Designing a nanobody against a Bacteroidales nucleotidyltransferase domain-containing protein

A mostly helical surface that mixes charged and oily side chains poses a chemical problem: a binder must cover the oily groups without stranding the charges away from water or a partner. Here a nanobody faces such a site on a nucleotidyltransferase domain-containing protein from Bacteroidales. All structures and binding effects below are model predictions, not experimental findings.

Target sequence: MRHQQVINQIRQLLKRVVPEAEVILYGSQARGDAQNESDIDLLILINDKVLTPEYEHTIIRALYELEVASGVIISPIIMSHQQWNNRPFHTPFSINIMNEGVIL

Starting nanobody: QVQLQESGGGLVAAGGSLRLSCAASGNTSGINFMGWYRQAPGKERELVASIGELGITNYADSVKGRFTISRDNAKNTVYLAMASLKPEDTAVYYCAALLFRRRGGYAGDESLWDYWGQGTQVTVSS

Predicted structure:
Amino acid sequence: MRHQQVINQIRQLLKRVVPEAEVILYGSQARGDAQNESDIDLLILINDKVLTPEYEHTIIRALYELEVASGVIISPIIMSHQQWNNRPFHTPFSINIMNEGVIL
Amino acid sequence: QVQLQESGGGLVAAGGSLRLSCAASGNTSGINFMGWYRQAPGKERELVASIGELGITNYADSVKGRFTISRDNAKNTVYLAMASLKPEDTAVYYCAALLFRRRGGYAGDESLWDYWGQGTQVTVSS
């Protein structure tokens, strides 16, 4: 599947440019029920001490290159581990990521 | 604000090789992608290859394995090494540059690109 090749490129590129980031695939791609036009949904968790606007821009610019090259939409959510762990309630979104997320 | 200058075109026999260069000048700090399009007589302009600042490439199926795009970020220059040339590669080759944006797009969409060169002719004789 074309999206799997892009997912592999995401893994390789982000390991090169932001190696400390934890990258989690979720949504239809992680469940295995993605359609041809589905987005690639990512949760990207960063150590609190290194999450800066500059670091975030580095991630966004890297993913933009993959979008432009492939034509596949990549939808990242970027936050710190502290922000993720300190969410006040288990929402349907956070439960779905915990149940179906795939670490890249 | 950005000027693109192609070089390296010419006449070559089938099976031969050429190397195109494109140098960007002016306010180049925002350039994210550079690439090559070509337009054969009577045909629409088509993407040949593109390369991002981080080295992510895209090639047209018709040139995969024969053409190699590369980039020198320090010189703001992109190169297209063309090998095993065929008469159907005959076209005007255009350099293009794309500024970084926060919204998506696809390199094969001609309207995405912000700057274009004047073009250089490549003619492959049979």
């Amino acid at each position: 599947m074309r999206h799997q090749q892009v997912i592999n490129q995401i893994r390789q590129l982000l390991k090169r440019v932001v190696p400390e980031a934890e990258v989690i695939l979720y949504g239809s791609q992680a469940r295995g029920d993605a359609q041809n036009e589905s987005d690639i949904d990512l949760l990207i968790l960063i150590n609190d001490k290194v999450l800066t606007p500059e670091y975030e821009h580095t991630i966004i610019r890297a993913l933009y290159e993959l979008e432009v090259a492939s034509g596949v939409i990549i939808s990242p959510i970027i936050m710190s581990h502290q922000q993720w762990n300190n969410r006040p309630f288990h929402t349907p979104f956070s439960i779905n990521i915990m149940n179906e997320g795939v670490i890249l | 604000q950005v000027q693109l200058q192609e070089s390296g075109g010419g006449l070559v026999a089938a099976g031969g090789s050429l190397r195109l260069s494109c140098a960007a000048s002016g306010n180049t700090s925002g350039i994210n992608f550079m690439g090559w399009y070509r337009q054969a007589p009577g045909k629409e302009r088509e993407l040949v290859a593109s390369i991002g600042e981080l080295g992510i490439t895209n090639y047209a199926d018709s040139v995969k394995g024969r053409f190699t795009i590369s980039r020198d970020n320090a010189k703001n220059t992109v190169y297209l090494a063309m090998a095993s040339l065929k008469p159907e590669d005959t076209a005007v080759y255009y350099c293009a540059a794309l500024l970084f944006r926060r919204r998506g797009g696809y390199a094969g969409d001609e309207s995405l690109w912000d700057y274009w060169g004047q073009g250089t002719q490549v003619t492959v004789s049979s």

Numbering is sequential along each chain, not an antibody scheme. Edits are always in the nanobody, and each variant is built on and compared with the incumbent, the best design so far.

1. Q: Is binding preserved with L54I and G55S in CDR2, plus L98D and G104H in CDR3? A: No, predicted binding falls sharply. Originally, L54 rests on target A62 and E65, and L98 on target V68. The variant cannot be placed reliably, so there are no new contacts to read. Putting a charge beside oily V68 may hurt, but no edit is isolated.

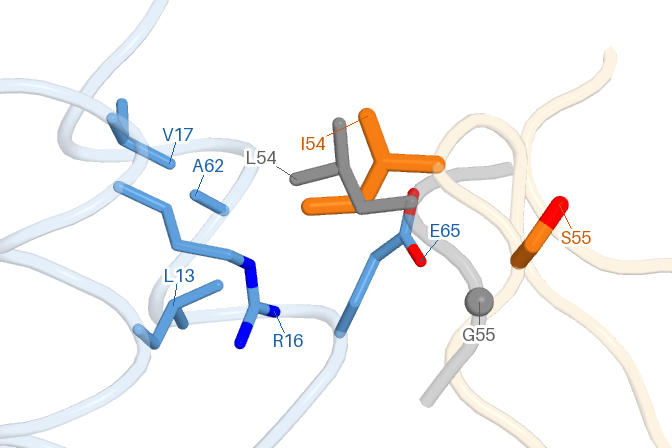
L54I and G55S near target R16, A62 and E65, with old side chains gray, new ones orange and target residues blue. Here and below, any dashes link polar atoms that lie close in one sampled model; a bond that most other predictions lack is treated as absent in the text.

2. Q: Do L54F in CDR2 and L99M, F100L and A107E in CDR3 impair binding? A: Yes, predicted binding is impaired. F54 reaches further, to target T58 and R61, but L100 gives up the ring's contact with target Y64. E107 loses alanine's snug fit and backbone-to-backbone hydrogen bond with target V68. These losses plausibly outweigh the gain.

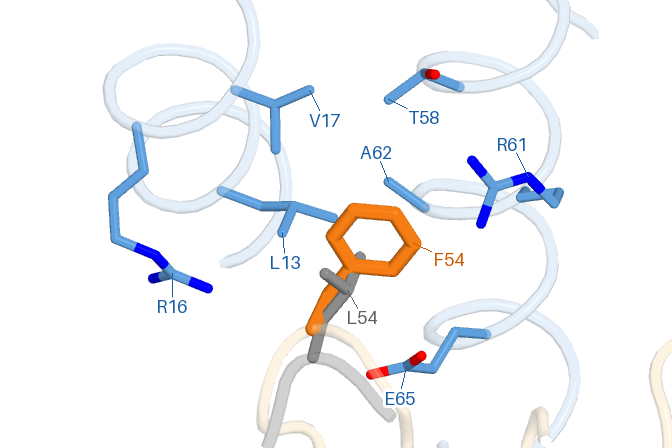
L54F near target T58, R61, A62 and E65.

3. Q: What do N32F in CDR1 and R101K, R103G and G105A in CDR3 do to binding? A: They enhance it in the model, and this variant becomes the incumbent. N32 touches target Y64 and hydrogen-bonds to E65; F32 trades that bond for a broad fit across target R61, Y64, E65 and V68. K101 and G103 make backbone hydrogen bonds to target Y64, while the nanobody's G55 and I56 gain them to target E65. Burying the ring probably helps, though the edits share the credit.

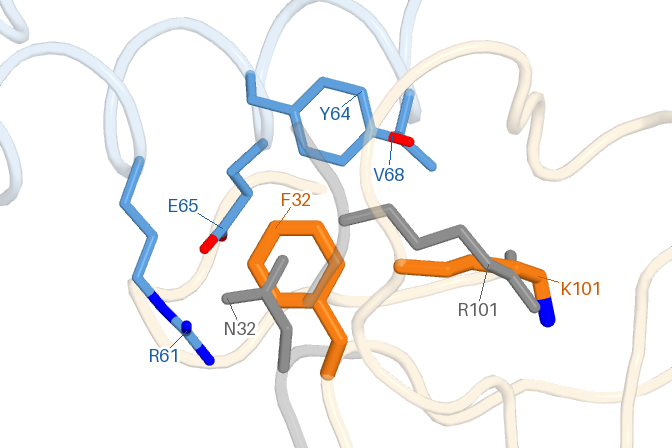
N32F and R101K beside target R61, Y64, E65 and V68.

4. Q: With I56V, T57E and N58R in CDR2 and Y106L in CDR3, is affinity gained or lost? A: Predicted affinity is lost. The shorter V56 no longer reaches target L13, R58 drops asparagine's hydrogen bond to the target A69 backbone, and L106 keeps target G71 but loses S70. Several small losses may add up.

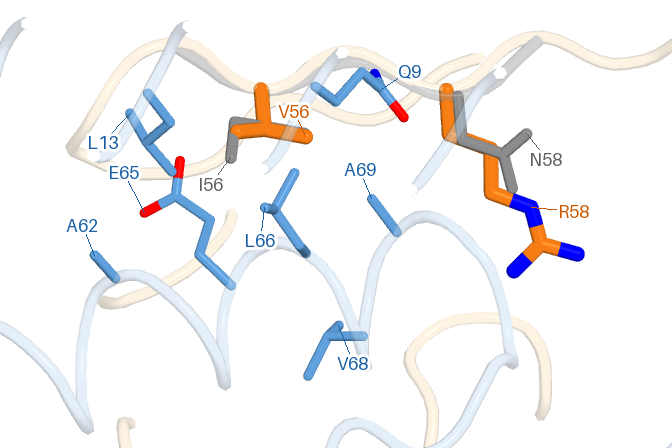
I56V and N58R near target L13, L66 and A69.

5. Q: In short, what is the expected effect of F32M in CDR1, I56M in CDR2, and K101W and Y106L in CDR3? A: Binding is expected to diminish greatly. The edits replace the ring spanning target R61 to V68, the isoleucine against target L13 and L66, and residues touching target Y64 and S70. No dependable complex emerges, leaving the cause open.

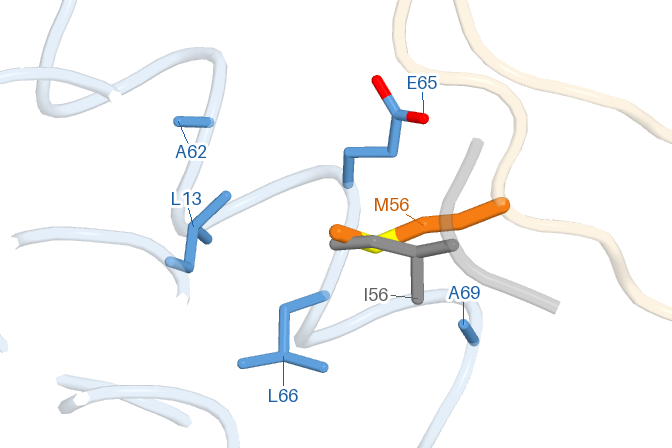
I56M near target L13, E65 and L66.

6. Q: Are F32Y in CDR1 and G55R in CDR2 bad news for binding? A: Yes, the prediction is much worse, with no trustworthy binding arrangement. Y32 adds a hydroxyl to a closely packed ring, and R55 adds bulk where glycine's backbone bonds to target E65. Either could crowd the interface.

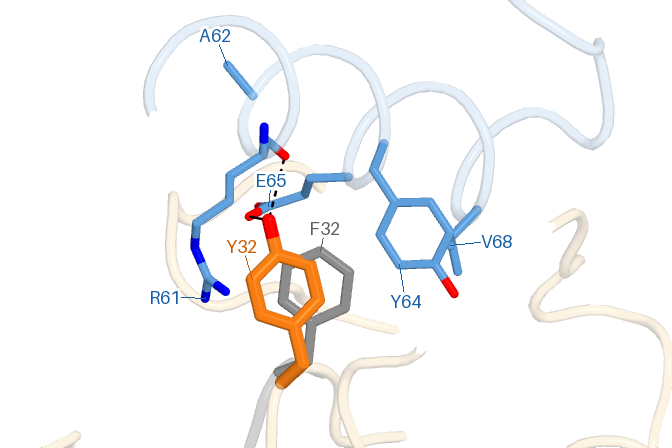
F32Y beside target R61, Y64, E65 and V68.

7. Q: Is binding preserved with F32D alone, in CDR1? A: No, it is predicted to be greatly reduced. D32 forms a salt bridge with target R61, but sits near the like charge of E65 and abandons Y64 and V68. The nanobody's G55, I56 and G103 also lose backbone hydrogen bonds. A salt bridge apparently cannot replace the ring's broad coverage.

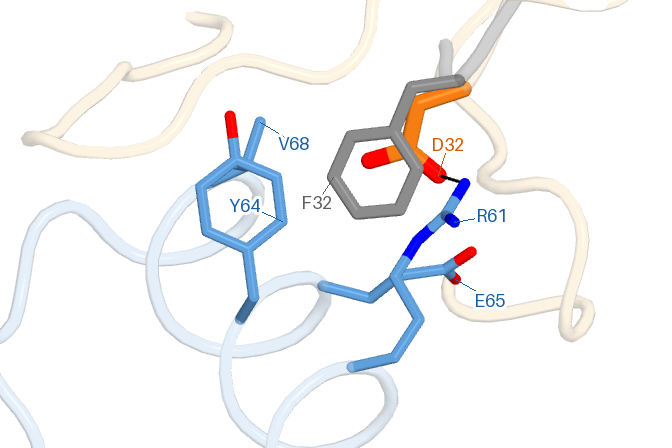
F32D among target R61, Y64, E65 and V68.

8. Q: Do N58Y in CDR2 and G104V in CDR3 impair binding? A: No, predicted binding is about the same, and the incumbent stays. Y58 loses the hydrogen bond to target A69 and only grazes it. V104, where glycine makes little contact, leans on target V68 and forms a backbone bond to Y64. Loss and gain may cancel.

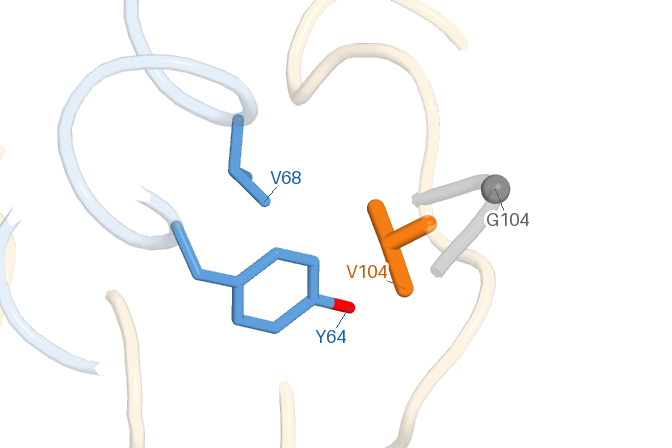
G104V beside target Y64 and V68.

9. Q: What does L54Y, in CDR2, do to binding? A: It severely impairs predicted binding. Y54 retains leucine's contacts with target A62 and E65, and adds contact with R61 and a backbone bond to R16. These contacts do not explain the drop. Since the variants carrying I54 and F54 also fare worse, leucine's particular shape may matter.

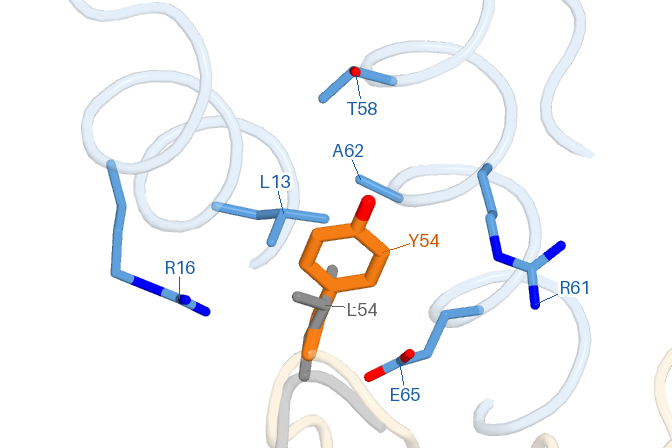
L54Y near target R16, R61, A62 and E65.

10. Q: Does F33Y, in CDR1, gain or lose affinity? A: It loses affinity in the model. Both rings lie against target E65, V68 and A69, so the contacts give no explanation. Perhaps the hydroxyl gives up water without finding a partner.

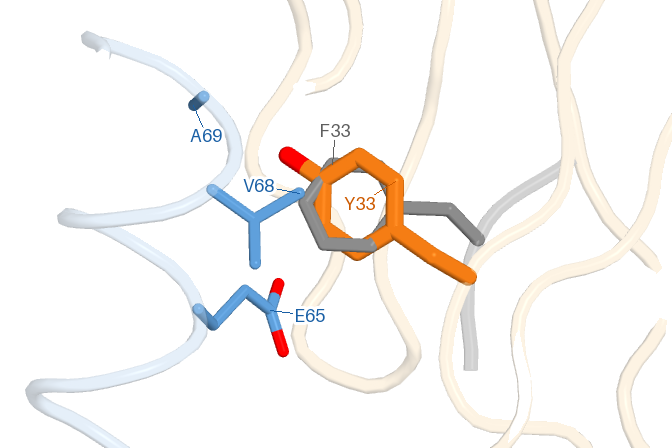
F33Y beside target E65, V68 and A69.

11. Q: Briefly, what should we expect from G55D in CDR2 and K101I in CDR3? A: Binding is expected to weaken greatly. D55 loses glycine's backbone bond to target E65 and brings a negative charge near that acid. I101 swaps a backbone bond to target Y64 for packing, while the nanobody's F100 loses its hold on target R61 and Y64. Either loop could be responsible.

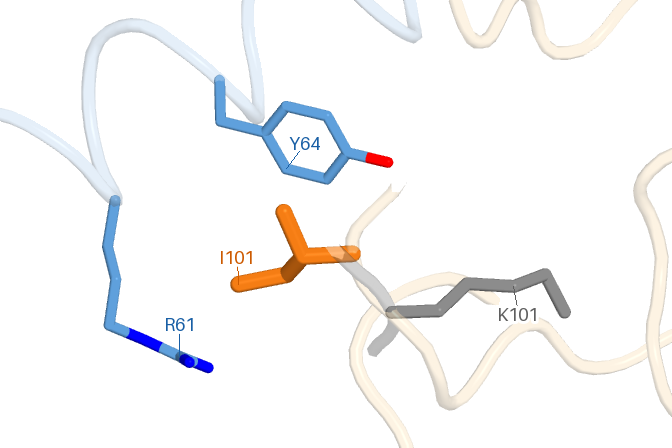
K101I near target R61 and Y64.

12. Q: Are F33I in CDR1 and F100Y in CDR3 bad news for binding? A: No, the prediction improves, making this the new incumbent. I33 only brushes target E65 and V68, which phenylalanine covers. Y100 keeps the ring's contacts with target R61 and Y64 and extends to H57, and the nanobody's E53 settles against target R61. The longer reach may help, but neither edit is tested alone.

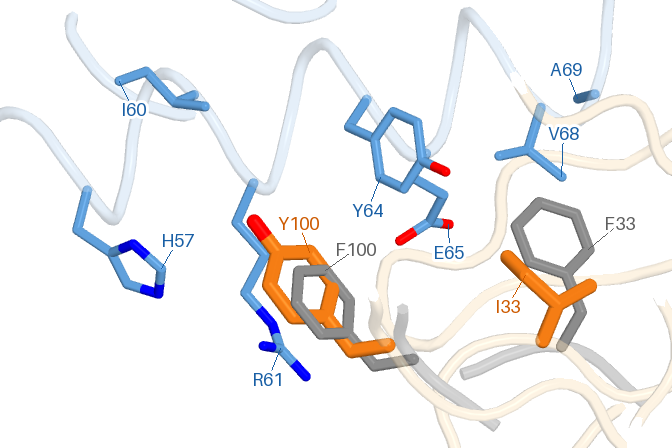
F100Y and F33I along target H57, R61, Y64, E65 and V68.

13. Q: Is binding preserved with Y100Q and G103W, both in CDR3? A: No, predicted binding drops steeply. Q100 lets go of target H57 and R61 and scarcely meets Y64. W103 loses glycine's backbone bond to target Y64 and finds no lasting contact. Losing the flat ring and stiffening the loop could both contribute.

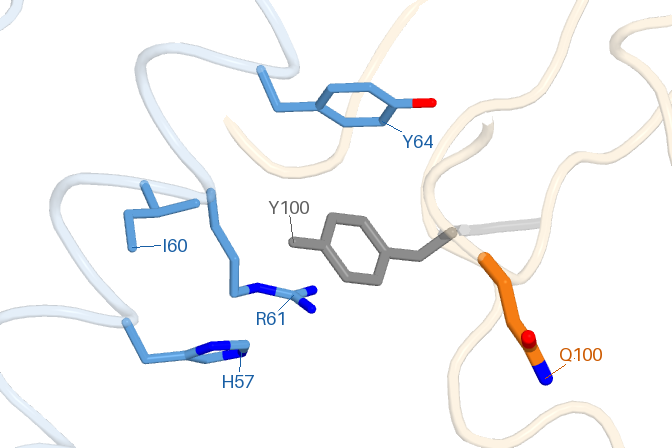
Y100Q near target H57, R61 and Y64.

14. Q: Do E53R in CDR2 and G103V in CDR3 impair binding? A: Yes, badly, in the model. R53 keeps the backbone bond to target E65 and removes the repulsion with it, but forfeits the salt bridge to target R61. V103 loses the backbone bond to target Y64. Pairing with R61 may matter more than avoiding E65, though the valine confounds that reading.

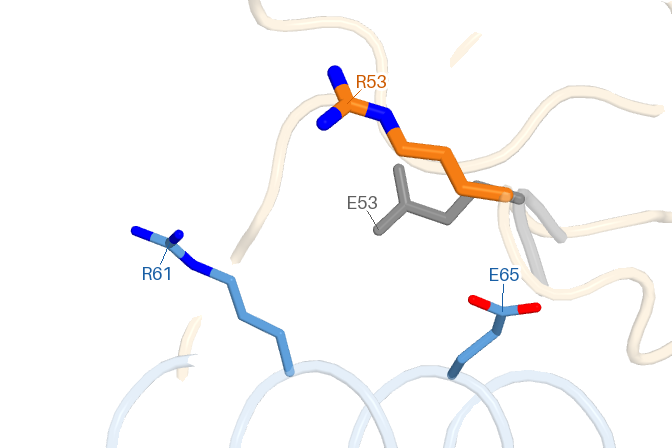
E53R near target R61 and E65.

15. Q: What does L112A, in CDR3, do to binding? A: It enhances predicted binding and becomes the incumbent. Neither leucine nor alanine here makes sustained contact with the target, yet the nanobody's A105 gains a backbone bond to target Y64. The effect is presumably indirect, perhaps through the loop's shape.

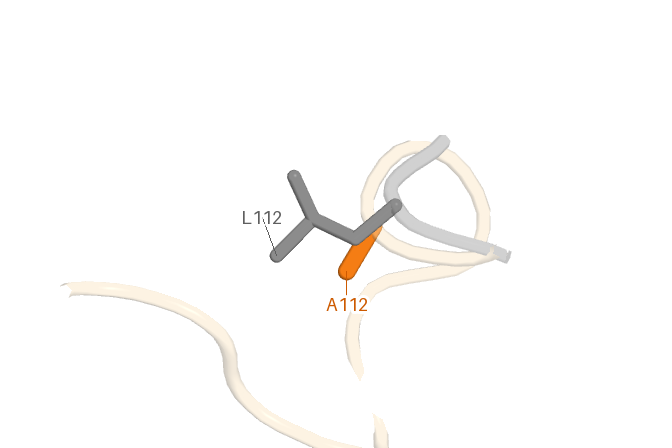
L112A, with no target residue close enough to be drawn.

16. Q: Does R102K, in CDR3, gain or lose affinity? A: Neither; predicted affinity is roughly conserved, and the incumbent stays. Both positive side chains merely skim target Y64, so the exchange probably has little to disturb.

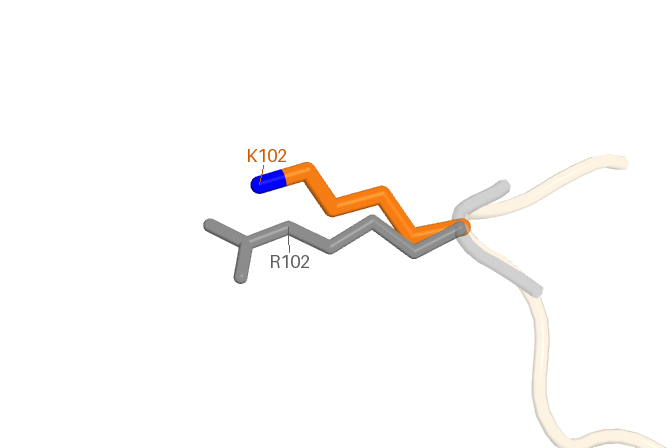
R102K, with no target residue near enough to show.

17. Q: What is expected of I56M in CDR2 and G103P in CDR3? A: They are expected to diminish binding. M56 keeps isoleucine's contacts with target L13, E65 and L66, and P103 grazes target Y64 just as glycine now does. The contacts leave the loss unexplained; proline's rigidity or methionine's flexibility might be the cost.

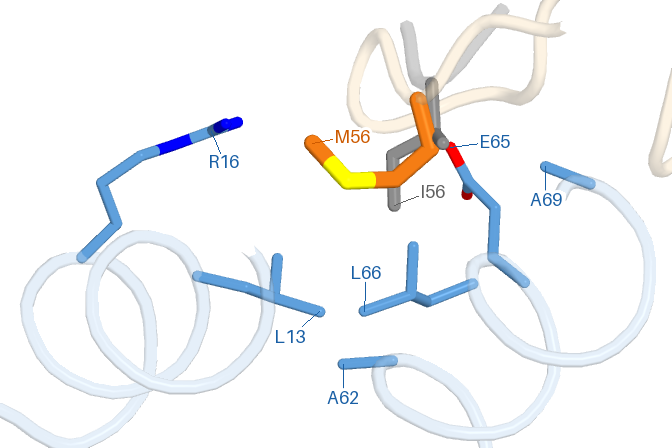
I56M beside target L13, E65 and L66.

The best design overall is variant 15, carrying N32F, F33I, F100Y, R101K, R103G, G105A and L112A. Its predicted binding is far better than the starting nanobody's, and its interface is modelled with confidence.

Final sequence: QVQLQESGGGLVAAGGSLRLSCAASGNTSGIFIMGWYRQAPGKERELVASIGELGITNYADSVKGRFTISRDNAKNTVYLAMASLKPEDTAVYYCAALLYKRGGAYAGDESAWDYWGQGTQVTVSS

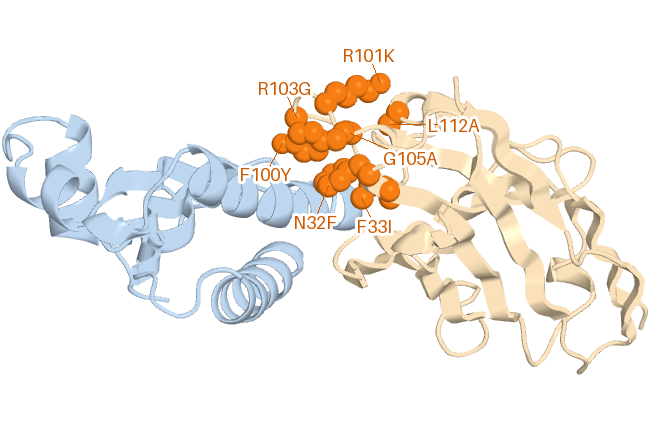
The final complex, with the target pale blue, the nanobody pale orange and side chains that differ from the start as orange spheres.

What does this target want? The predictions favor covering its helix from R61 to A69 with rings and backbone hydrogen bonds. The nanobody's F32 and Y100 lie against target R61 and Y64. In CDR2, acidic E53 pairs with target R61, the backbone from 53 to 56 bonds to target E65, L54 fits against target A62, and branched I56 reaches target L13 and L66. The nanobody's I33 and small A107 meet target V68, while N58 and Y106 cover target A69 to G71. Small residues at nanobody positions 103, 105 and 112 may help CDR3 settle.

The predictions most clearly disfavor aspartate at nanobody position 32 and tyrosine at 33 or 54, each tested alone. With less certainty, since the edits come in groups, they argue against reversing the charge at 53, removing the ring at 100, or replacing the glycines at 55 and 103.